# Mutants of an antibody Fv against AdhR

The target is the bacterial aldehyde stress transcriptional regulator AdhR.

Target sequence: MNIAQVAKQFGLTAATLRYYERVGLIPPVKRKESGIRDYDEEDIKWIEFIKCMRNAGLSIEALIEYTTLFTEGDRTVEARKNILADERQRLIEKRKEIDDTIKRLDTKIDDYDGKLRENEAKLKSRPKTESLHG

Starting Fv, with heavy (HC) and light (LC) chains each numbered sequentially: VH: QVQLVQSGAEVKKPGASVKVSCKGSGYSIKYSIIHWVRQAPGQRLEWIGEIVPNTGDTKYNQKFKGRVTLTVDISASTAYMELSSLRSEDTAVYYCARLDVGPTDTGFMIWGQGTLVTVSS VL: DVVMTQSPLSLPVTPGEPASISCRSSQSAEDFEGEQKLNWYLQKPGQSPQLLIYGASNRASGVPDRFSGSGSGTDFTLKISRVEAEDVGVYYCMQSNPLQSTFGQGTKVEIK

Structure prediction before any mutation:
Amino acid sequence: MNIAQVAKQFGLTAATLRYYERVGLIPPVKRKESGIRDYDEEDIKWIEFIKCMRNAGLSIEALIEYTTLFTEGDRTVEARKNILADERQRLIEKRKEIDDTIKRLDTKIDDYDGKLRENEAKLKSRPKTESLHG
Amino acid sequence: QVQLVQSGAEVKKPGASVKVSCKGSGYSIKYSIIHWVRQAPGQRLEWIGEIVPNTGDTKYNQKFKGRVTLTVDISASTAYMELSSLRSEDTAVYYCARLDVGPTDTGFMIWGQGTLVTVSS
Amino acid sequence: DVVMTQSPLSLPVTPGEPASISCRSSQSAEDFEGEQKLNWYLQKPGQSPQLLIYGASNRASGVPDRFSGSGSGTDFTLKISRVEAEDVGVYYCMQSNPLQSTFGQGTKVEIK
Repeated sequence: MNIAQVAKQFGLTAATLRYYERVGLIPPVKRKESGIRDYDEEDIKWIEFIKCMRNAGLSIEALIEYTTLFTEGDRTVEARKNILADERQRLIEKRKEIDDTIKRLDTKIDDYDGKLRENEAKLKSRPKTESLHG
Repeated sequence: QVQLVQSGAEVKKPGASVKVSCKGSGYSIKYSIIHWVRQAPGQRLEWIGEIVPNTGDTKYNQKFKGRVTLTVDISASTAYMELSSLRSEDTAVYYCARLDVGPTDTGFMIWGQGTLVTVSS
Repeated sequence: DVVMTQSPLSLPVTPGEPASISCRSSQSAEDFEGEQKLNWYLQKPGQSPQLLIYGASNRASGVPDRFSGSGSGTDFTLKISRVEAEDVGVYYCMQSNPLQSTFGQGTKVEIK
């Protein structure tokens, strides 16, 4: 596949795909004699993996380091595992922050329900338009 | 928080050299592309060059050939631009910038705050 | 040497109205893989530049959709569908011919 086809398939731009390769987010892509990039099945799997991990919130820096270590072979398996574990821990901490925020919103929503019911009670207990009739 | 923080303003005499630093915080510059751009008072932006820290690959505006050197210190997460044989027309604000991608994999650039270099006798 | 020519150089606008800026390159901005190596930048008063459009038509992250870019080869256009007060500043196009990057003169957009 050429770069335009890959960009369309993944909803990326050619510039982003070139950035991916240039900074080491994906391994180098083979070129035809013309110099045009020729993405094979393995290149597509890498781009899928990177997009998936980025959507899950992993940092570009962590993913670049992961890709670099991967190309160095099996001796880096533990280092690669540690990168993913560190990113997992970071996401757990972020989840806790989000959970705390949701709890604060729950309290605010309960306060609104209390105030709304108080105001409704005041409206229902307002007896009348006595000045018009009385 | 990802930021580029540049060194402070400099006053230089003609013939001297200046070295402007650009420190990345929040994450390493190792896996980025660093551009350098300047703007003389009242003038357009002018591209100086770029460096890929991971490979050391550089490109320079031919206008500055022989006078500009771009380097990086990866361990300090800092890029440098050195401009030699300064002239009064080199008086400008010098910017560093890095290309990055946002959460939706669309590109954006992060810019330093600029460094004023004044060349006067 | 690549020459980038912007038109107009000064563009007074009324908020809510559209604006259009033209950029012409002396050499094609299209590279060997068909990418238009043409970017648009905005520099607001007293600020560092910011990237608006890359590859002629792709909005950078966080850029409002009222900004759009078009064009190919040597002729490019930046459009703002409804100008807002915060859009004032100087707009630059930049071509990245394979080895060099060259900015246009800039177009100053200001509220009239």

All structures and binding effects here are computed, so experiments might show something different.

## LC E33->D

The predicted interaction between the target and the LC E33->D mutant suffers. In CDR-L1, E33 forms salt bridges with target R18 and R37, hydrogen-bonds to the R37 backbone and rests against target I3 and I36. The mutant has no reliable placement on the target. Aspartate keeps the charge but is one methylene shorter, which suggests that reach matters here. The starting design stays.

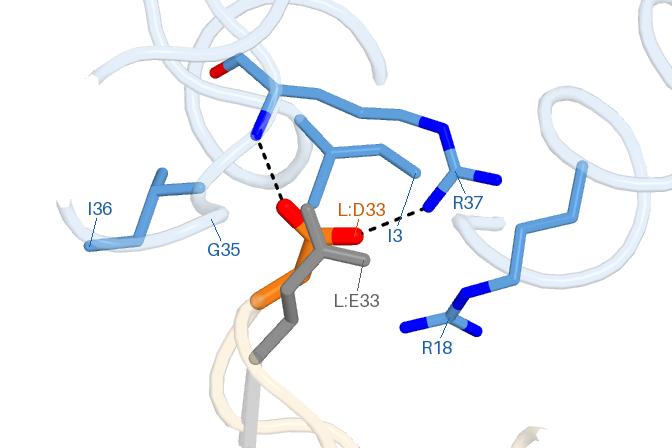
LC E33->D, with the old side chain in gray, the new one in orange and target I3, R18, G35, I36 and R37 in blue. Only one of the repeated predictions is pictured each time, with dashes for its possible hydrogen bonds; the text counts only contacts that most of the models share.

## HC D100->L + HC G102->Y + LC E33->W

HC D100->L + HC G102->Y + LC E33->W: a worse predicted binder. In CDR-H3, D100 only grazes target Y19, while the G102 backbone hydrogen-bonds to target R54. The mutant's binding geometry is uncertain. Tryptophan cannot replace the salt bridges of LC E33, and losing glycine may constrain CDR-H3, but these effects cannot be separated. No mutation is kept.

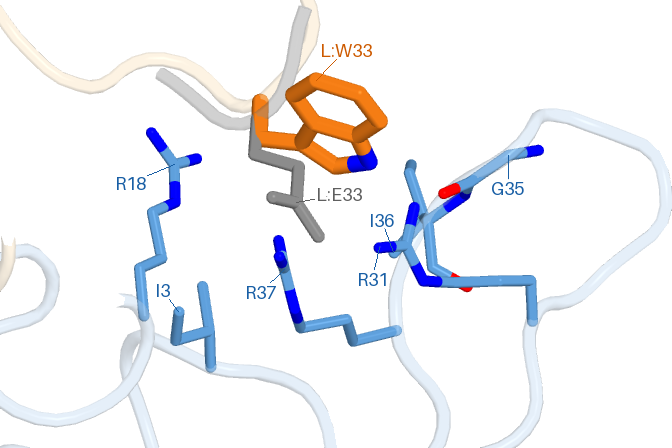
LC E33->W, overlaid on the earlier design's pose, near target I3, R18, I36 and R37.

## HC N54->R

With HC N54->R, the binder is expected to bind more tightly. The asparagine in CDR-H2 makes no lasting contact, whereas arginine lies against target V23. No new salt bridge appears, so the benefit may come from a longer side chain reaching a nonpolar surface. LC E35 loses its contact with target A15, yet this mutant becomes the best design so far.

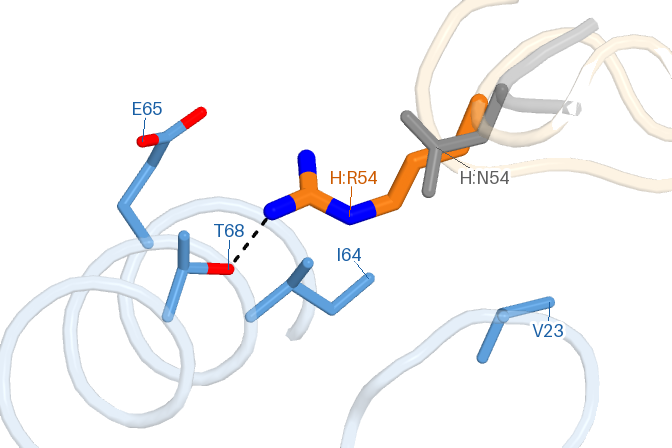
HC N54->R with target V23, I64, E65 and T68.

## HC Y31->F

The modelled interaction with the target weakens in the HC Y31->F mutant. In CDR-H1, Y31 lies against target E61, I64 and E65 and hydrogen-bonds to E65. Phenylalanine still touches E61 and I64 but loses E65. An aromatic ring beside these glutamates seems better suited when it carries a hydroxyl. The mutation is dropped.

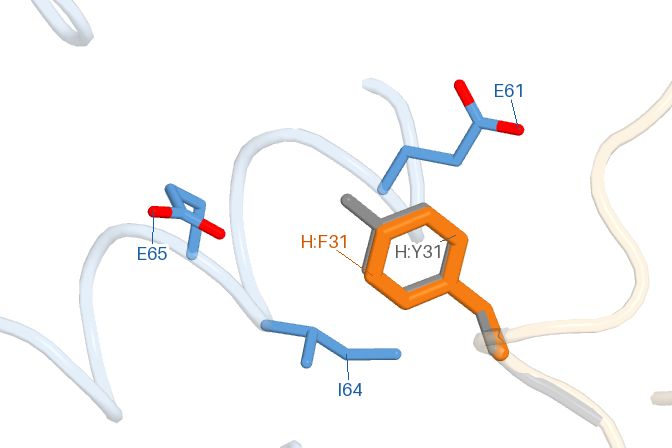
HC Y31->F beside target E61, I64 and E65.

## LC E33->F

LC E33->F: a much worse binder by prediction. The glutamate bridges target R18 and R37, and with phenylalanine no dependable complex emerges. A ring might suit the neighbouring target I3 and I36, but it cannot pair with arginines as a carboxylate does, which probably explains the loss. LC E33 stays.

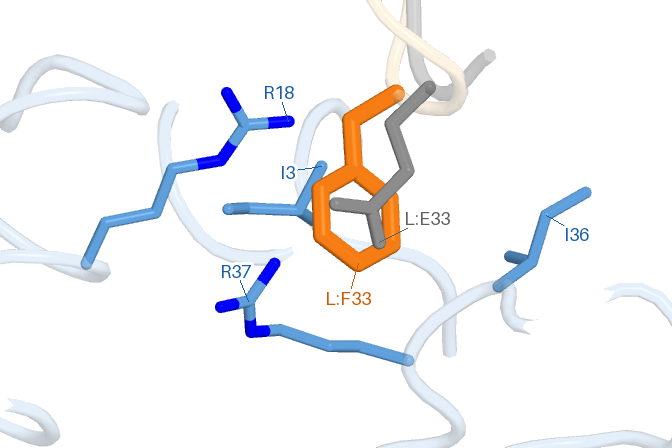
LC E33->F, superimposed on the earlier design's pose, with target I3, R18, I36 and R37.

## LC E35->S

With LC E35->S, the binder is expected to bind far less tightly. This CDR-L1 glutamate touches target A14 and forms a salt bridge with target R18. The mutant cannot be placed with confidence. Serine is short and neutral, so it likely leaves the charge of R18 less well balanced, especially with the positive LC K37 nearby. The glutamate is retained.

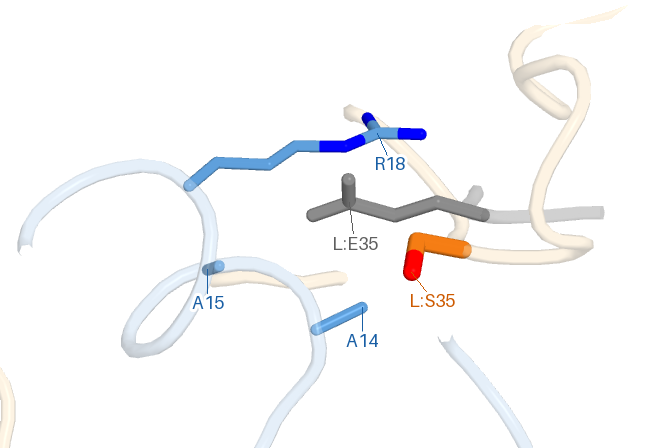
LC E35->S, overlaid on the earlier design's pose, with target A14, A15 and R18.

## HC I33->F + HC D105->T + LC D31->E

The computed interaction between the target and the HC I33->F + HC D105->T + LC D31->E mutant suffers badly. HC I33 in CDR-H1 contacts target Y19, R22 and V23. HC D105 in CDR-H3 forms salt bridges with target K51 and R54 and hydrogen bonds with target T16 and Y20. LC D31 in CDR-L1 pairs with target R18.

The new contacts cannot be read reliably. Crowding by phenylalanine, charge lost with threonine and a displaced carboxylate are all plausible causes. All three mutations are discarded.

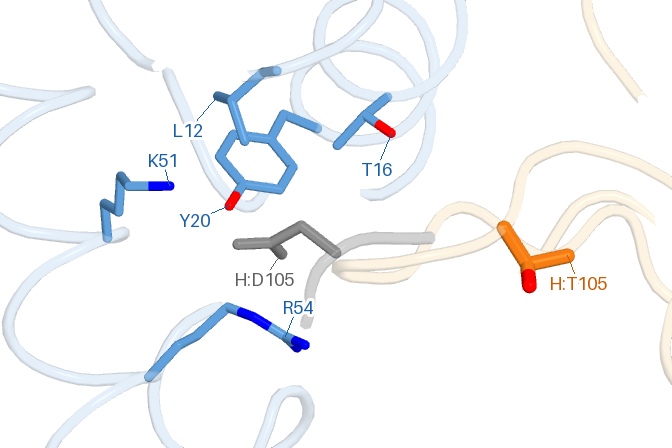
HC D105->T, laid onto the earlier design's pose, with target L12, T16, Y20, K51 and R54.

## HC R54->N + HC V101->M + LC D31->T

HC R54->N + HC V101->M + LC D31->T: a far worse predicted binder. Beforehand, HC R54 touches target V23, HC V101 in CDR-H3 sits against target Y19, and LC D31 pairs with target R18. No convincing bound arrangement remains. The set reverses a helpful mutation, lengthens a nonpolar side chain and removes an acid, and the share of each is unknown. The best design so far is unchanged.

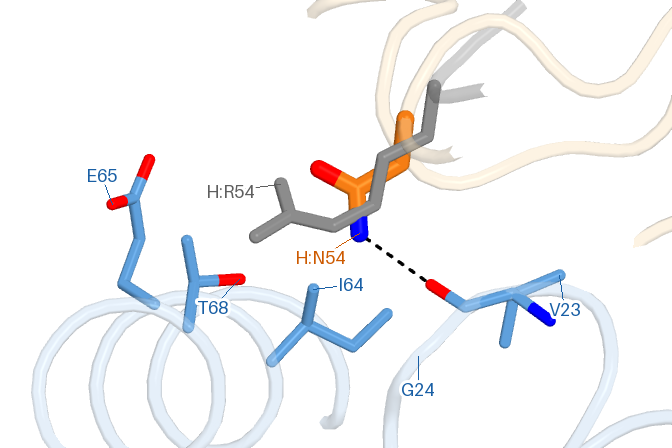
HC R54->N with target V23, G24, I64, E65 and T68.

## LC F32->I

With LC F32->I, tighter binding is expected. Both side chains rest on G35 and I36 in a target loop, so the local contacts do not explain the gain. The smaller, branched isoleucine may let CDR-L1 settle more comfortably. Elsewhere, HC Y31 gains a backbone hydrogen bond to target Y19. The mutation is carried forward alongside HC N54->R.

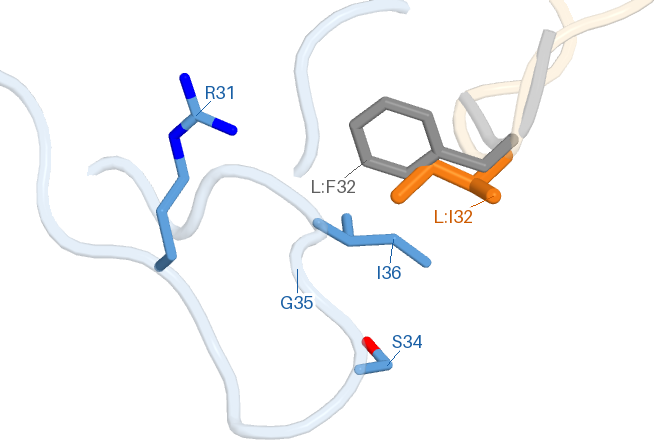
LC F32->I beside target R31, S34, G35 and I36.

## HC I33->V + HC D105->N + LC Y54->E

The predicted interaction suffers in the HC I33->V + HC D105->N + LC Y54->E mutant. HC V33 keeps contact with target R22 but loses Y19 and V23. HC N105 retains the backbone hydrogen bond to target T16 and hydrogen-bonds to target R54, but the salt bridges to target K51 and R54 and the bond to Y20 disappear. LC position 54, in the framework, touches target A15 either way. The lost salt bridges are a likely cause, though they are not tested alone. The set is not kept.

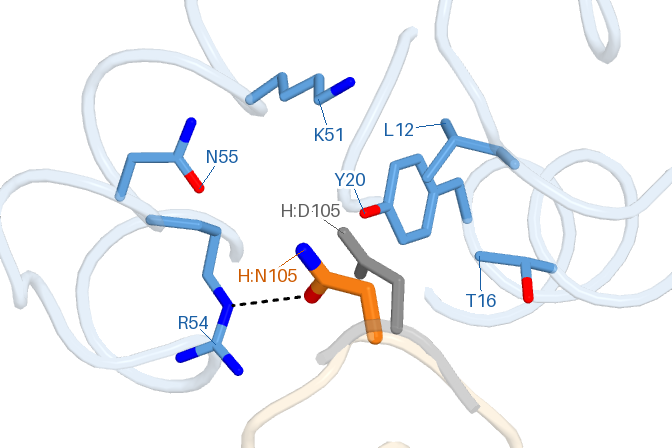
HC D105->N among target L12, T16, Y20, K51, R54 and N55.

## HC D100->E + LC D31->S + LC Y54->W

HC D100->E + LC D31->S + LC Y54->W: a much poorer binder in the model. HC D100 only brushes target Y19 and LC Y54 leans on target A15, while LC D31 makes a salt bridge with target R18. The mutant gives no trustworthy pose. Losing that bridge is a reasonable explanation, although either enlarged side chain could also interfere. None of these mutations goes forward.

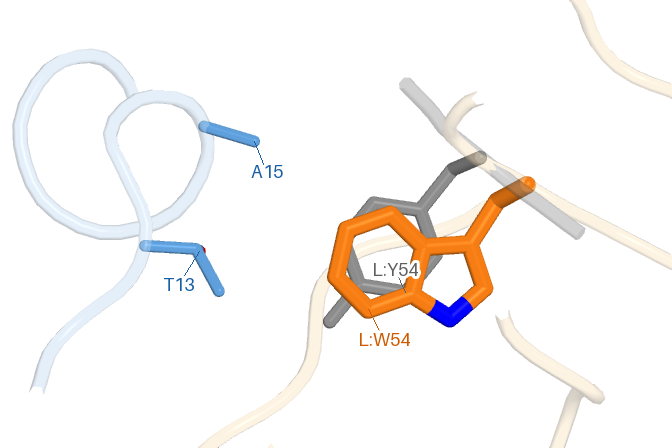
LC Y54->W near target T13 and A15.

## HC I33->N + HC E50->K + LC E35->L

With HC I33->N + HC E50->K + LC E35->L, the binder is expected to bind much more weakly. HC I33 contacts target Y19, R22 and V23, and HC E50 in CDR-H2 forms a salt bridge with that same R22. LC E35 lies against target A14 and R18. The mutant's position is unresolved. Lysine may repel target R22, which already has HC K59 nearby, while the other mutations remove a nonpolar contact and an acid. The best design so far stands.

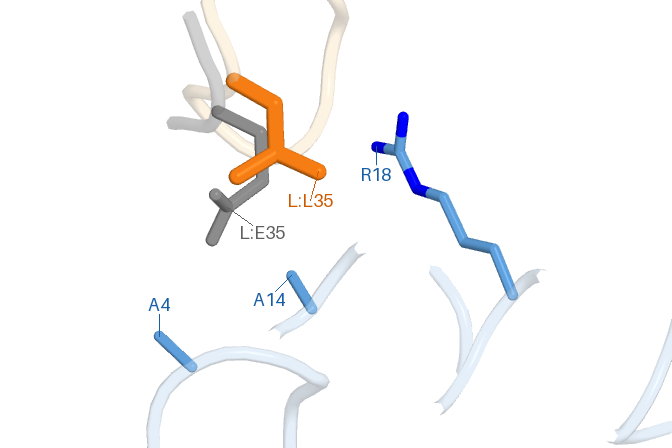
LC E35->L with target A4, A14 and R18.

## HC Y27->V + HC K30->R + HC Y31->T

The modelled interaction between the target and the HC Y27->V + HC K30->R + HC Y31->T mutant benefits. All three sit in CDR-H1. HC Y27 skims target I60 and E61, and valine makes no stable contact. HC K30 forms a salt bridge with target E65, whereas arginine only brushes target V23, I64 and T68. HC T31 keeps the backbone hydrogen bond to target Y19 and the contacts with target E61 and I64, losing E65 and gaining I60.

Elsewhere, HC I33 loses target Y19 and V23, and HC L99 also loses Y19. The contacts alone do not explain the improvement. Smaller side chains at HC 27 and 31 may seat the loop better, but no single mutation can take the credit. All three are kept.

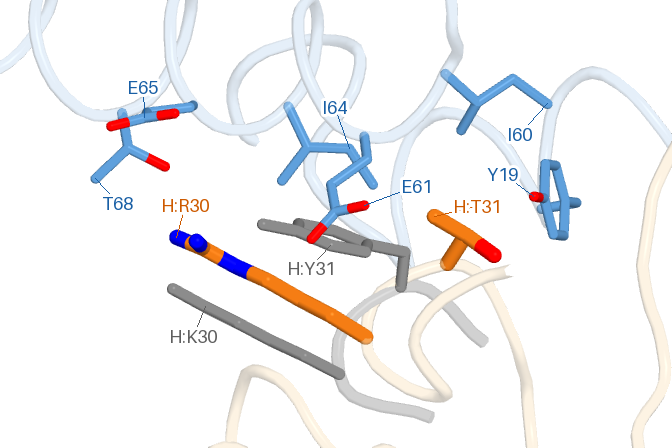
HC Y31->T + HC K30->R with target Y19, I60, E61, I64, E65 and T68.

## LC D31->Y

LC D31->Y: a far weaker predicted binder. Aspartate pairs with target R18, and the tyrosine mutant finds no reliable pose. Lost charge, added bulk or both may be responsible. This single mutation suggests that replacing LC D31 may also have hurt the earlier combinations. The aspartate stays.

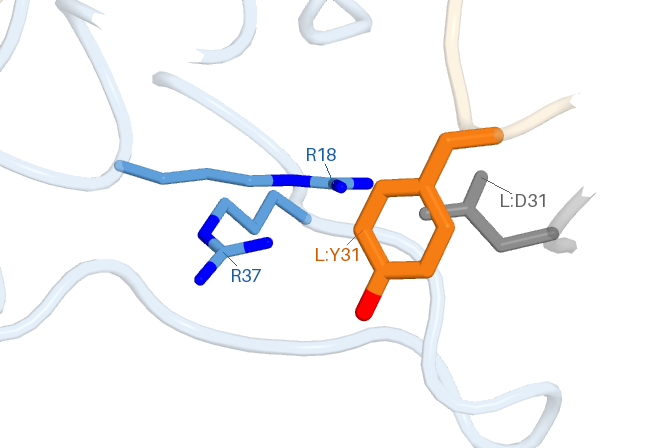
LC D31->Y, overlaid on the earlier design's pose, with target R18 and R37.

## The resulting design and what AdhR wants

The best design overall carries HC Y27->V + HC K30->R + HC Y31->T + HC N54->R + LC F32->I. It is predicted to bind far better than the start, with a confidently modelled interface.

Final sequence: VH: QVQLVQSGAEVKKPGASVKVSCKGSGVSIRTSIIHWVRQAPGQRLEWIGEIVPRTGDTKYNQKFKGRVTLTVDISASTAYMELSSLRSEDTAVYYCARLDVGPTDTGFMIWGQGTLVTVSS VL: DVVMTQSPLSLPVTPGEPASISCRSSQSAEDIEGEQKLNWYLQKPGQSPQLLIYGASNRASGVPDRFSGSGSGTDFTLKISRVEAEDVGVYYCMQSNPLQSTFGQGTKVEIK

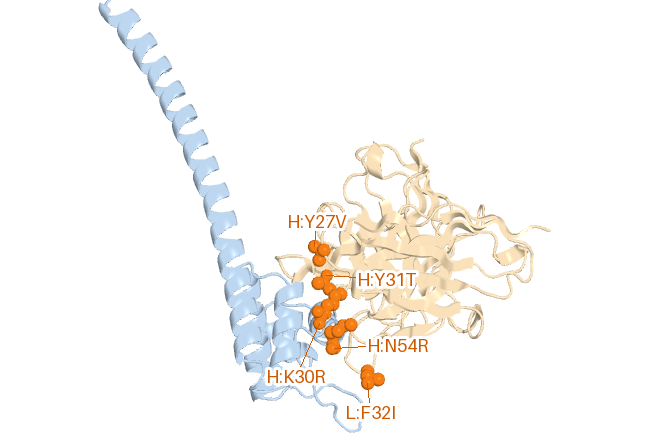
The whole final complex, with the target in pale blue, the binder in pale orange and side chains that differ from the start as orange spheres.

The predictions favor acids facing the target's basic residues. LC D31, E33 and E35 surround target R18, and LC E33 appears to need glutamate's length to engage target R37 as well. HC D105 pairs with target K51 and R54, and HC E50 with target R22, although both acids are only tested in combinations.

Around these charges, the models favor isoleucine over phenylalanine at LC 32, against target G35 and I36. They also favor arginine at HC 54, which in the final complex touches target V23 and G24 and hydrogen-bonds to the V23 backbone. In CDR-H1, V27, R30 and T31 are favored as a set, with the small threonine against target I60, E61 and I64.

The predictions argue against neutral or aromatic replacements for the CDR-L1 acids, shortening LC E33, and phenylalanine at HC 31. With less certainty, they also discourage neutralizing HC D105 or reversing the charge of HC E50.